User: The target is the cyclic diguanosine monophosphate-binding protein from Aquisalimonas.

Target sequence: MAPSTERRQFSRIQFDSPARLNTAADTLDVRIVDISLKGVLVLLPETGTVSDAEQCRLDIPLTDELHIEMTLEAAHRRDQRVGFHCTHIDIESMGHLRRLVELNLGDADILRRELAEMADEGHASS

Starting minibinder: SVADQLLENMQFFAQAGLIDLLQTLPPEEALEIFIEREPDFVEFFKSNLKFYGIDENSEEFKRVIKEFIDYYQSLIEMVKKLIQ

Computed backbone of the complex, before any changes:
């Protein structure tokens, strides 16, 4: 049985983490299912609700001192799973997300070096 | 500047997205998807520039958007060479 591959606009990393979601009505303790630069899939608690198109603030504590903060707009809801579009992420949070992406890529560092070497050969001695 | 920092981050996410595609898909399929993503990267970048108060008619806005598009296209050309 072939798995259904969902094409997303940005690469999504699976990232199971607790987080806090500030909605218009409440602050909810949620879990992150996956995350990308442009979107987040969140699992709400059993009693949690979010309105369509509602703007929310997400706080993901990576450590006591390092947080990813995102401004989100609710896009899709199915039971307790809510897909959000990211409308804003500040530069510091982008930096933290970059590090998560780097760690998730594994051997991407080697590939990045090879791509960089290919670009530099246009400048190498003849 | 805030615009230059955003540009560096956007360039990173574009490159990281391409690397991820190349690690999971054949290069021709990865390229097709990567090309399709460019408008969404550009719109996300524009939205973030506006959030930081950088006017879309300013020279700074136009410069960093052009630099990002040029960078994105350079990645596309790099993959095209790998396919050939």
């Amino acid at each position: 049985m072939a798995p259904s591959t969902e094409r997303r606009q940005f690469s999504r990393i699976q990232f199971d983490s607790p987080a806090r979601l500030n909605t218009a009505a409440d602050t909810l303790d949620v879990r992150i299912v996956d995350i990308s630069l442009k979107g987040v899939l969140v699992l709400l608690p059993e009693t949690g609700t979010v309105s369509d198109a509602e703007q929310c603030r997400l706080d993901i504590p990576l450590t006591d001192e390092l947080h990813i903060e995102m401004t989100l707009e609710a896009a899709h809801r199915r039971d307790q799973r809510v897909g959000f579009h990211c409308t804003h992420i500040d530069i510091e949070s982008m930096g933290h997300l970059r590090r998560l992406v780097e760690l998730n890529l594994g051997d991407a560092d080697i590939l990045r070096r090879e791509l960089a070497e290919m670009a530099d050969e246009g400048h190498a001695s003849s | 500047s805030v615009a230059d920092q955003l540009l560096e981050n956007m360039q990173f996410f574009a490159q990281a997205g391409l690397i991820d595609l190349l690690q999971t898909l054949p290069p021709e399929e990865a390229l097709e998807i990567f090309i399709e993503r460019e408008p969404d990267f550009v719109e996300f970048f524009k939205s973030n520039l506006k959030f930081y108060g950088i006017d879309e008619n300013s020279e700074e806005f136009k410069r960093v958007i052009k630099e990002f598009i040029d960078y994105y296209q350079s990645l596309i050309e790099m993959v095209k060479k790998l396919i050939q």

Reply: All structures and outcomes here come from computation rather than laboratory measurement.

User: What does N48Q do in the first round?

Reply: Predicted affinity is higher, and this becomes the baseline. On the binder's second helix, the longer Gln48 keeps the hydrogen bond Asn48 makes to target His88. Binder Glu8 also gains a salt bridge to target Arg98, while binder Asn9 loses its bond there, so the cause is unclear.

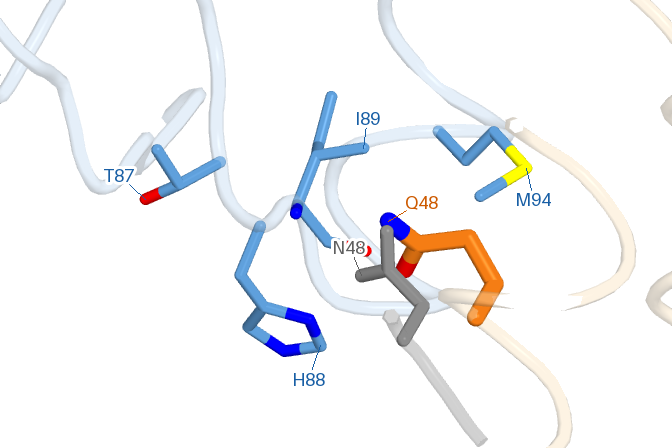
N48Q near target His88 and Ile89, with the old side chain gray, the new one orange and target residues blue. Here and below, any dashes link polar atoms that lie close in one sampled model; the discussion ignores those that don't recur across predictions.

User: What about F12E?

Reply: It is predicted to bind far worse and is dropped. Phe12, on the first helix, lies against target Arg98, Val101, Glu102 and Arg112. Glutamate reaches only Arg98, and its new salt bridge apparently cannot replace the ring's broad coverage.

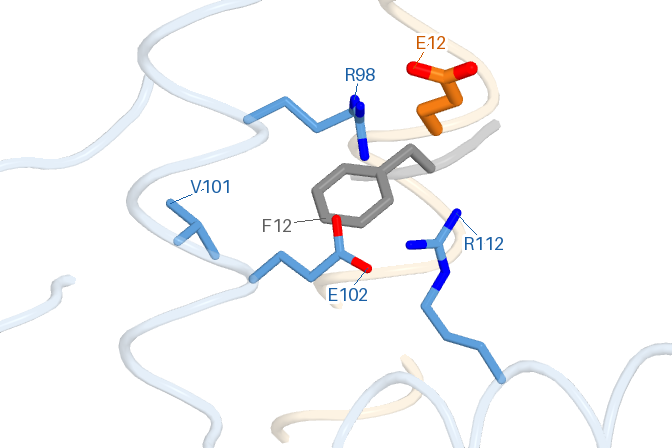
F12E with target Arg98, Val101, Glu102 and Arg112.

User: And F44Y?

Reply: Predicted affinity is lower, so Phe44 stays. Tyrosine keeps the second helix's contacts with target Leu37 and Lys38, adds Phe10 and hydrogen-bonds to Leu37's backbone. However, binder Gln48 loses its bond to target His88; accommodating the hydroxyl may disturb the neighboring fit.

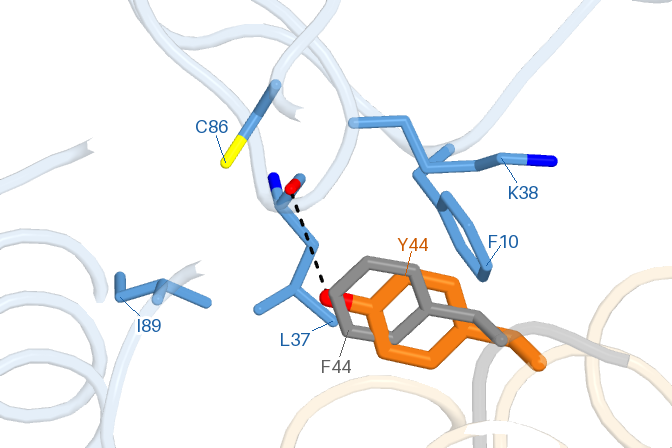
F44Y with target Phe10, Leu37 and Lys38.

User: How does E8D/G17D fare?

Reply: The pair is predicted to bind better, and both enter the baseline. On the first helix, Asp8 preserves Glu8's salt bridge to target Arg98, and binder Asn9 regains its bond to that arginine. Gly17 grazes target Ser11, while Asp17 grazes Phe10 too. Neither substitution can be credited alone.

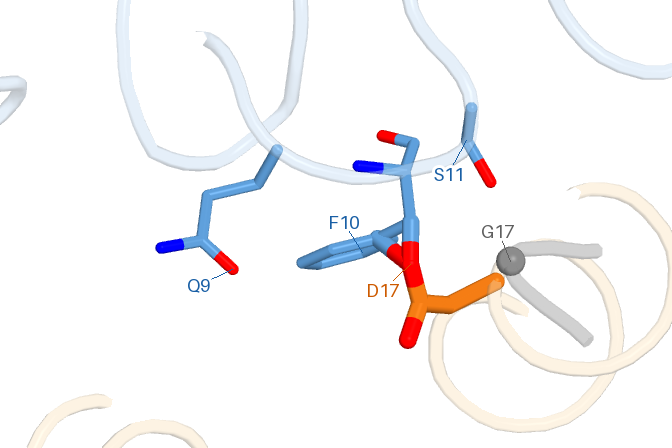
G17D beside target Gln9, Phe10 and Ser11.

User: What happens with N9L?

Reply: Predicted affinity rises, and Leu9 joins the baseline. Asn9 touches target Met94 and hydrogen-bonds to Arg98. Leucine gives up that bond but rests against both Ile91 and Met94, suggesting that this oily patch rewards nonpolar coverage.

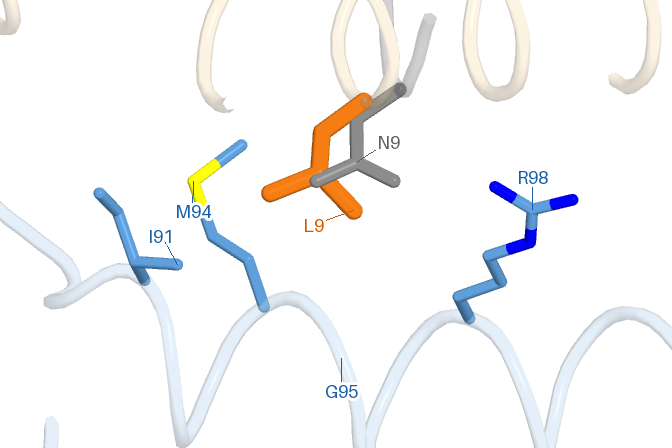
N9L with target Ile91, Met94 and Arg98.

User: Does Q15F change anything?

Reply: Predicted affinity is about the same, so Gln15 remains. Either side chain leans from the first helix onto target Arg112. Contacts elsewhere come and go, with no evident net benefit from the ring.

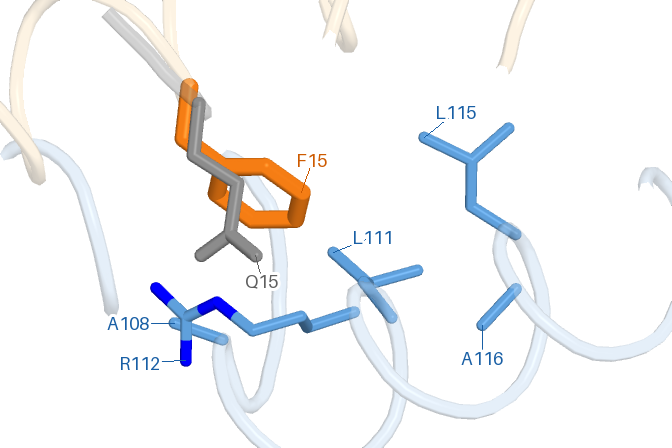
Q15F near target Leu111, Arg112 and Leu115.

User: What about V2T?

Reply: It is predicted to bind about as well, and the baseline stands. Val2, at the start of the first helix, contacts target Ile91, which the more polar threonine only brushes. That contact seems to matter little.

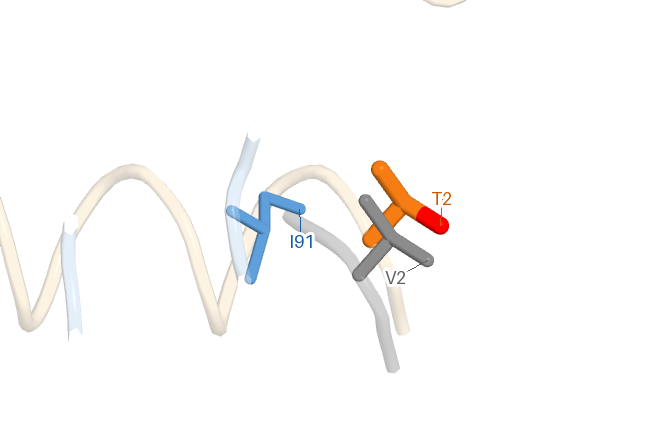
V2T beside target Ile91.

User: And E29D?

Reply: Predicted affinity is essentially unchanged, and Glu29 stays. It only skims target Arg7 from the second helix, so little is probably lost when the shorter aspartate makes no lasting contact.

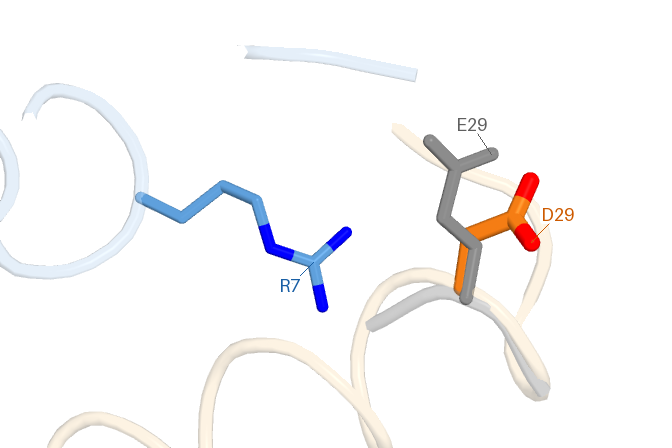
E29D near target Arg7.

User: How does F13E turn out?

Reply: It is predicted to bind far worse and is discarded. Phe13, on the first helix, nestles among target Leu37, Met94, Leu97 and Arg98. Glutamate yields no reliable model of the complex, plausibly because burying a charge in this largely hydrophobic site is costly.

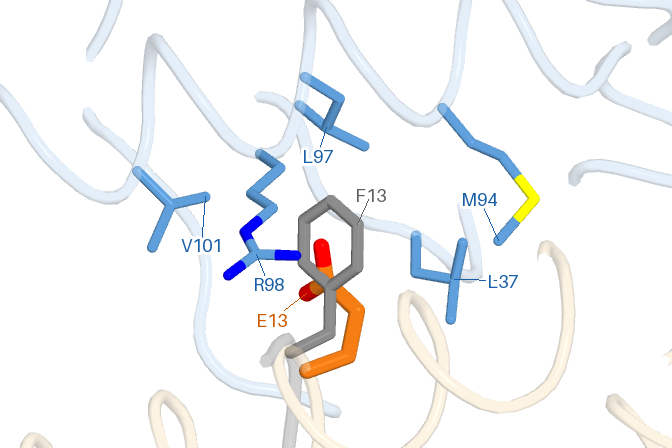
F13E with target Leu37, Met94, Leu97 and Arg98.

User: What does F12E/F44E do?

Reply: Predicted affinity is far lower, and neither is kept. In the baseline, Phe12 covers target Arg98, Val101 and Glu102, while Phe44 meets target Leu37, Cys86 and Ile89. With both rings replaced by charges, no dependable binding arrangement emerges. F12E is already damaging alone, so F44E's share is unknown.

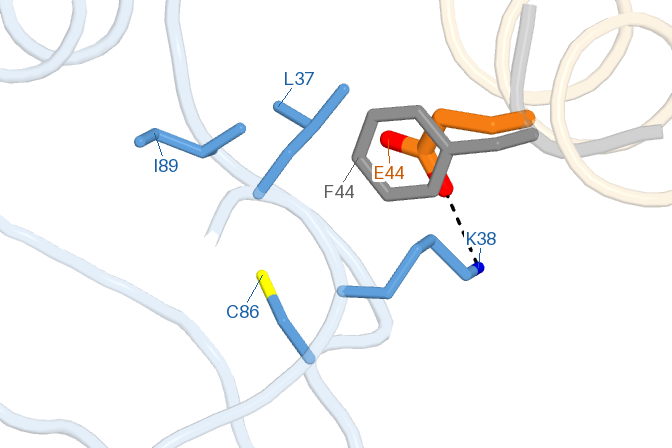
F44E with target Leu37, Cys86 and Ile89.

User: What about F12Q?

Reply: This is predicted to bind worse, so Phe12 stays. Glutamine touches and hydrogen-bonds to target Arg98 but loses Val101 and Glu102, and binder Asp8 loses its salt bridge to Arg98. The decline is smaller than with glutamate, though against a different baseline. Both results suggest that the ring's breadth matters.

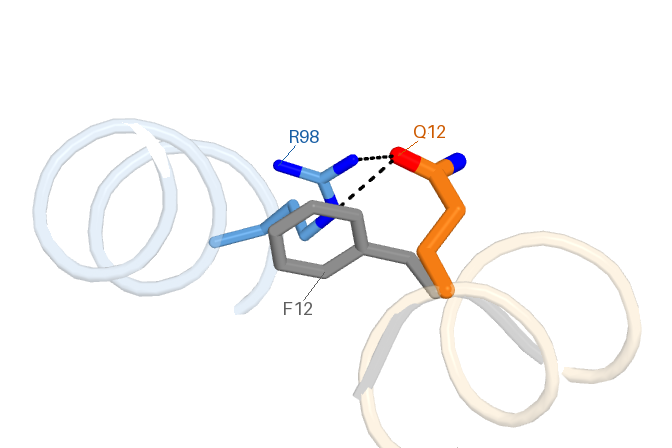
F12Q beside target Arg98, with the old binder laid onto the new pose.

User: And I19A/R37E?

Reply: Predicted affinity hardly moves, and the baseline is retained. Alanine loses Ile19's contact with target Arg112. Binder Arg37 hydrogen-bonds to the backbone of target Arg7 and Gln9 and touches Phe10, whereas glutamate only brushes Arg8 and Gln9. Binder Glu32 and Glu36 also lose salt bridges to target Arg7. The contacts do not explain why so much loss is tolerated.

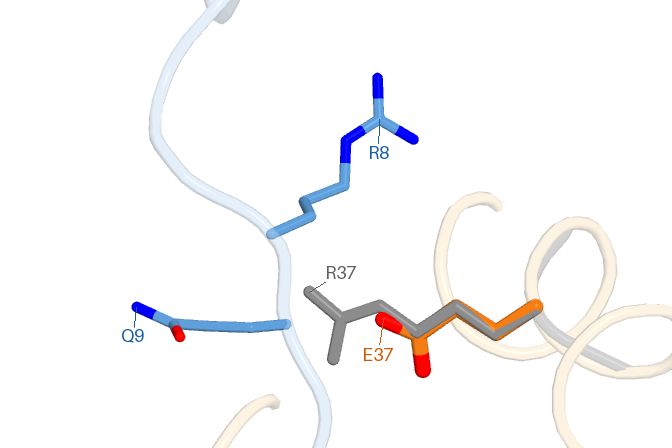
R37E near target Arg8 and Gln9, with the old binder laid onto the new pose.

User: How does E36Q/F44L fare?

Reply: The pair is predicted to bind worse and is set aside. Neutral Gln36 loses Glu36's salt bridge to target Arg7, and binder Glu32's goes too. Leu44 keeps target Leu37 but misses Cys86 and Ile89, which Phe44 reaches. Those bridges vanish without penalty in the previous round, hinting at the lost ring as the cause, though the effects are not separated.

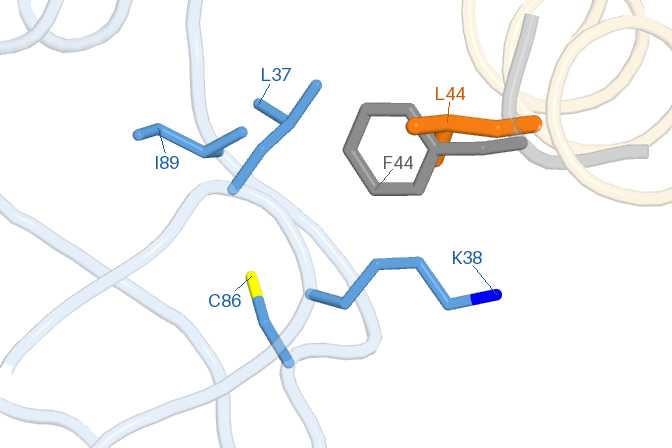
F44L with target Leu37, Cys86 and Ile89.

User: What happens with L6I/F13L?

Reply: Predicted affinity falls sharply, so both are dropped. Baseline Leu6 contacts target Ile91, and Phe13 sits among target Leu37, Met94, Leu97 and Arg98. Both replacements on the first helix are hydrophobic, yet no trustworthy complex is modelled. Shape may matter, but this round cannot tell which substitution is responsible.

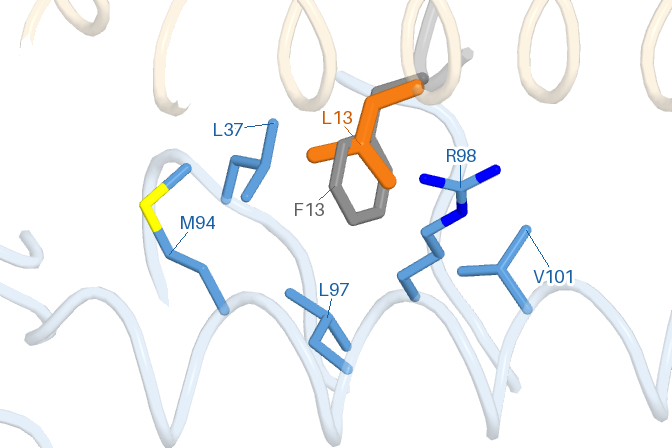
F13L with target Leu37, Met94, Leu97 and Arg98.

User: What about F41R?

Reply: It is predicted to bind worse, and Phe41 remains. That ring, on the second helix, rests on target Phe10. Arginine keeps the contact and adds a hydrogen bond to target Gln9's backbone, but binder Met10 loses target Leu37 and binder Asp40 loses target Phe10. An aromatic partner may seat this loop better.

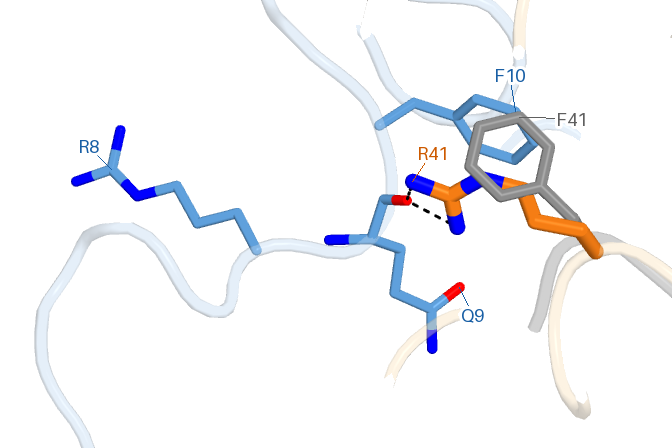
F41R with target Arg8, Gln9 and Phe10.

User: And L9V?

Reply: Predicted affinity is far lower, so Leu9 stays. Valine keeps target Met94 but no longer reaches Ile91, and binder Phe13 loses its contact with Met94. Leucine's advantage probably depends on length as well as hydrophobicity; valine's branching near the backbone also suits helices less.

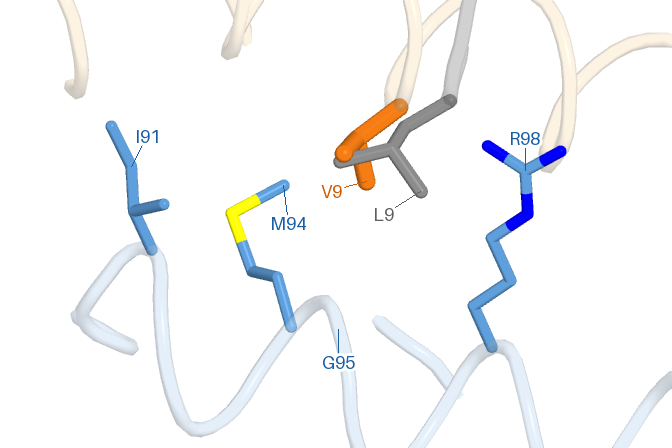
L9V with target Ile91 and Met94.

User: What does F13L do alone?

Reply: It is predicted to bind far worse and is discarded. Without the ring against target Leu37, Met94, Leu97 and Arg98, there is again no reliable complex. This substitution could account for the L6I/F13L result by itself, and the site seems to need phenylalanine's size and flat shape.

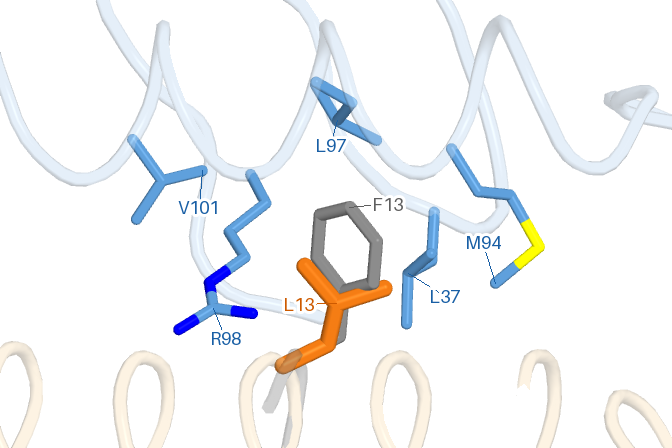
F13L with target Leu37, Met94, Leu97 and Arg98.

User: How does A16I turn out?

Reply: Predicted affinity is lower, and Ala16 stays. From the first helix, alanine just grazes target Val101 and Leu105; isoleucine presses on both and on Arg112. Meanwhile, binder Phe44 loses target Ile89 and binder Met78 loses target Ala119, so the extra bulk may shift the fit.

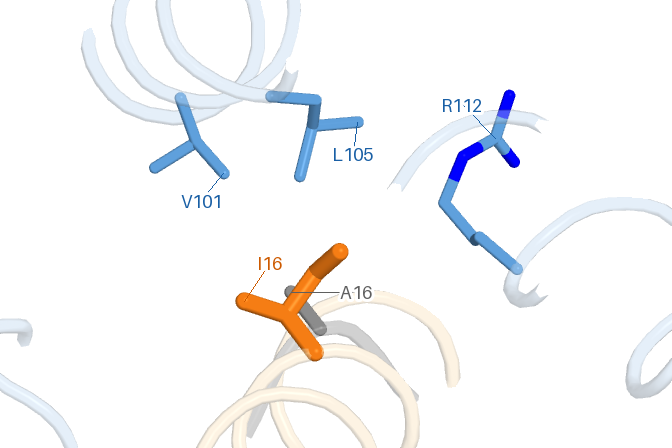
A16I with target Val101, Leu105 and Arg112.

User: Which design comes out best, and what does this target want?

Reply: The best carries E8D/N9L/G17D/N48Q. It is predicted to bind far better than the start, with a confidently modelled interface.

Final sequence: SVADQLLDLMQFFAQADLIDLLQTLPPEEALEIFIEREPDFVEFFKSQLKFYGIDENSEEFKRVIKEFIDYYQSLIEMVKKLIQ

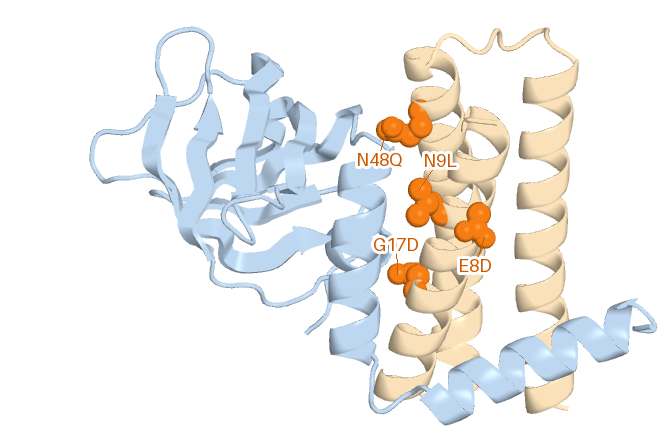
The final complex, with the target pale blue, the binder pale orange and side chains that differ from the start as orange spheres.

The predictions favor a hydrophobic core on the binder's first helix: Phe13 among target Leu37, Met94, Leu97 and Arg98, Phe12 across target Arg98, Val101 and Glu102, and Leu9 spanning target Ile91 and Met94. On the second helix, they favor Phe41 against target Phe10 and Phe44 against target Leu37, Cys86 and Ile89.

Around that core, they favor Gln48 hydrogen-bonding to target His88. Binder Asp8 and Asp17 are supported only as a pair; in the final model, they form a salt bridge to target Arg98 and hydrogen bonds to target Ser11, respectively. Binder positions 2, 15, 19, 29 and 37 tolerate the substitutions tried.

The predictions argue against shrinking binder Leu9 or Phe13, adding bulk at Ala16, or trading the core phenylalanines for more polar side chains, even when that brings a new hydrogen bond or salt bridge.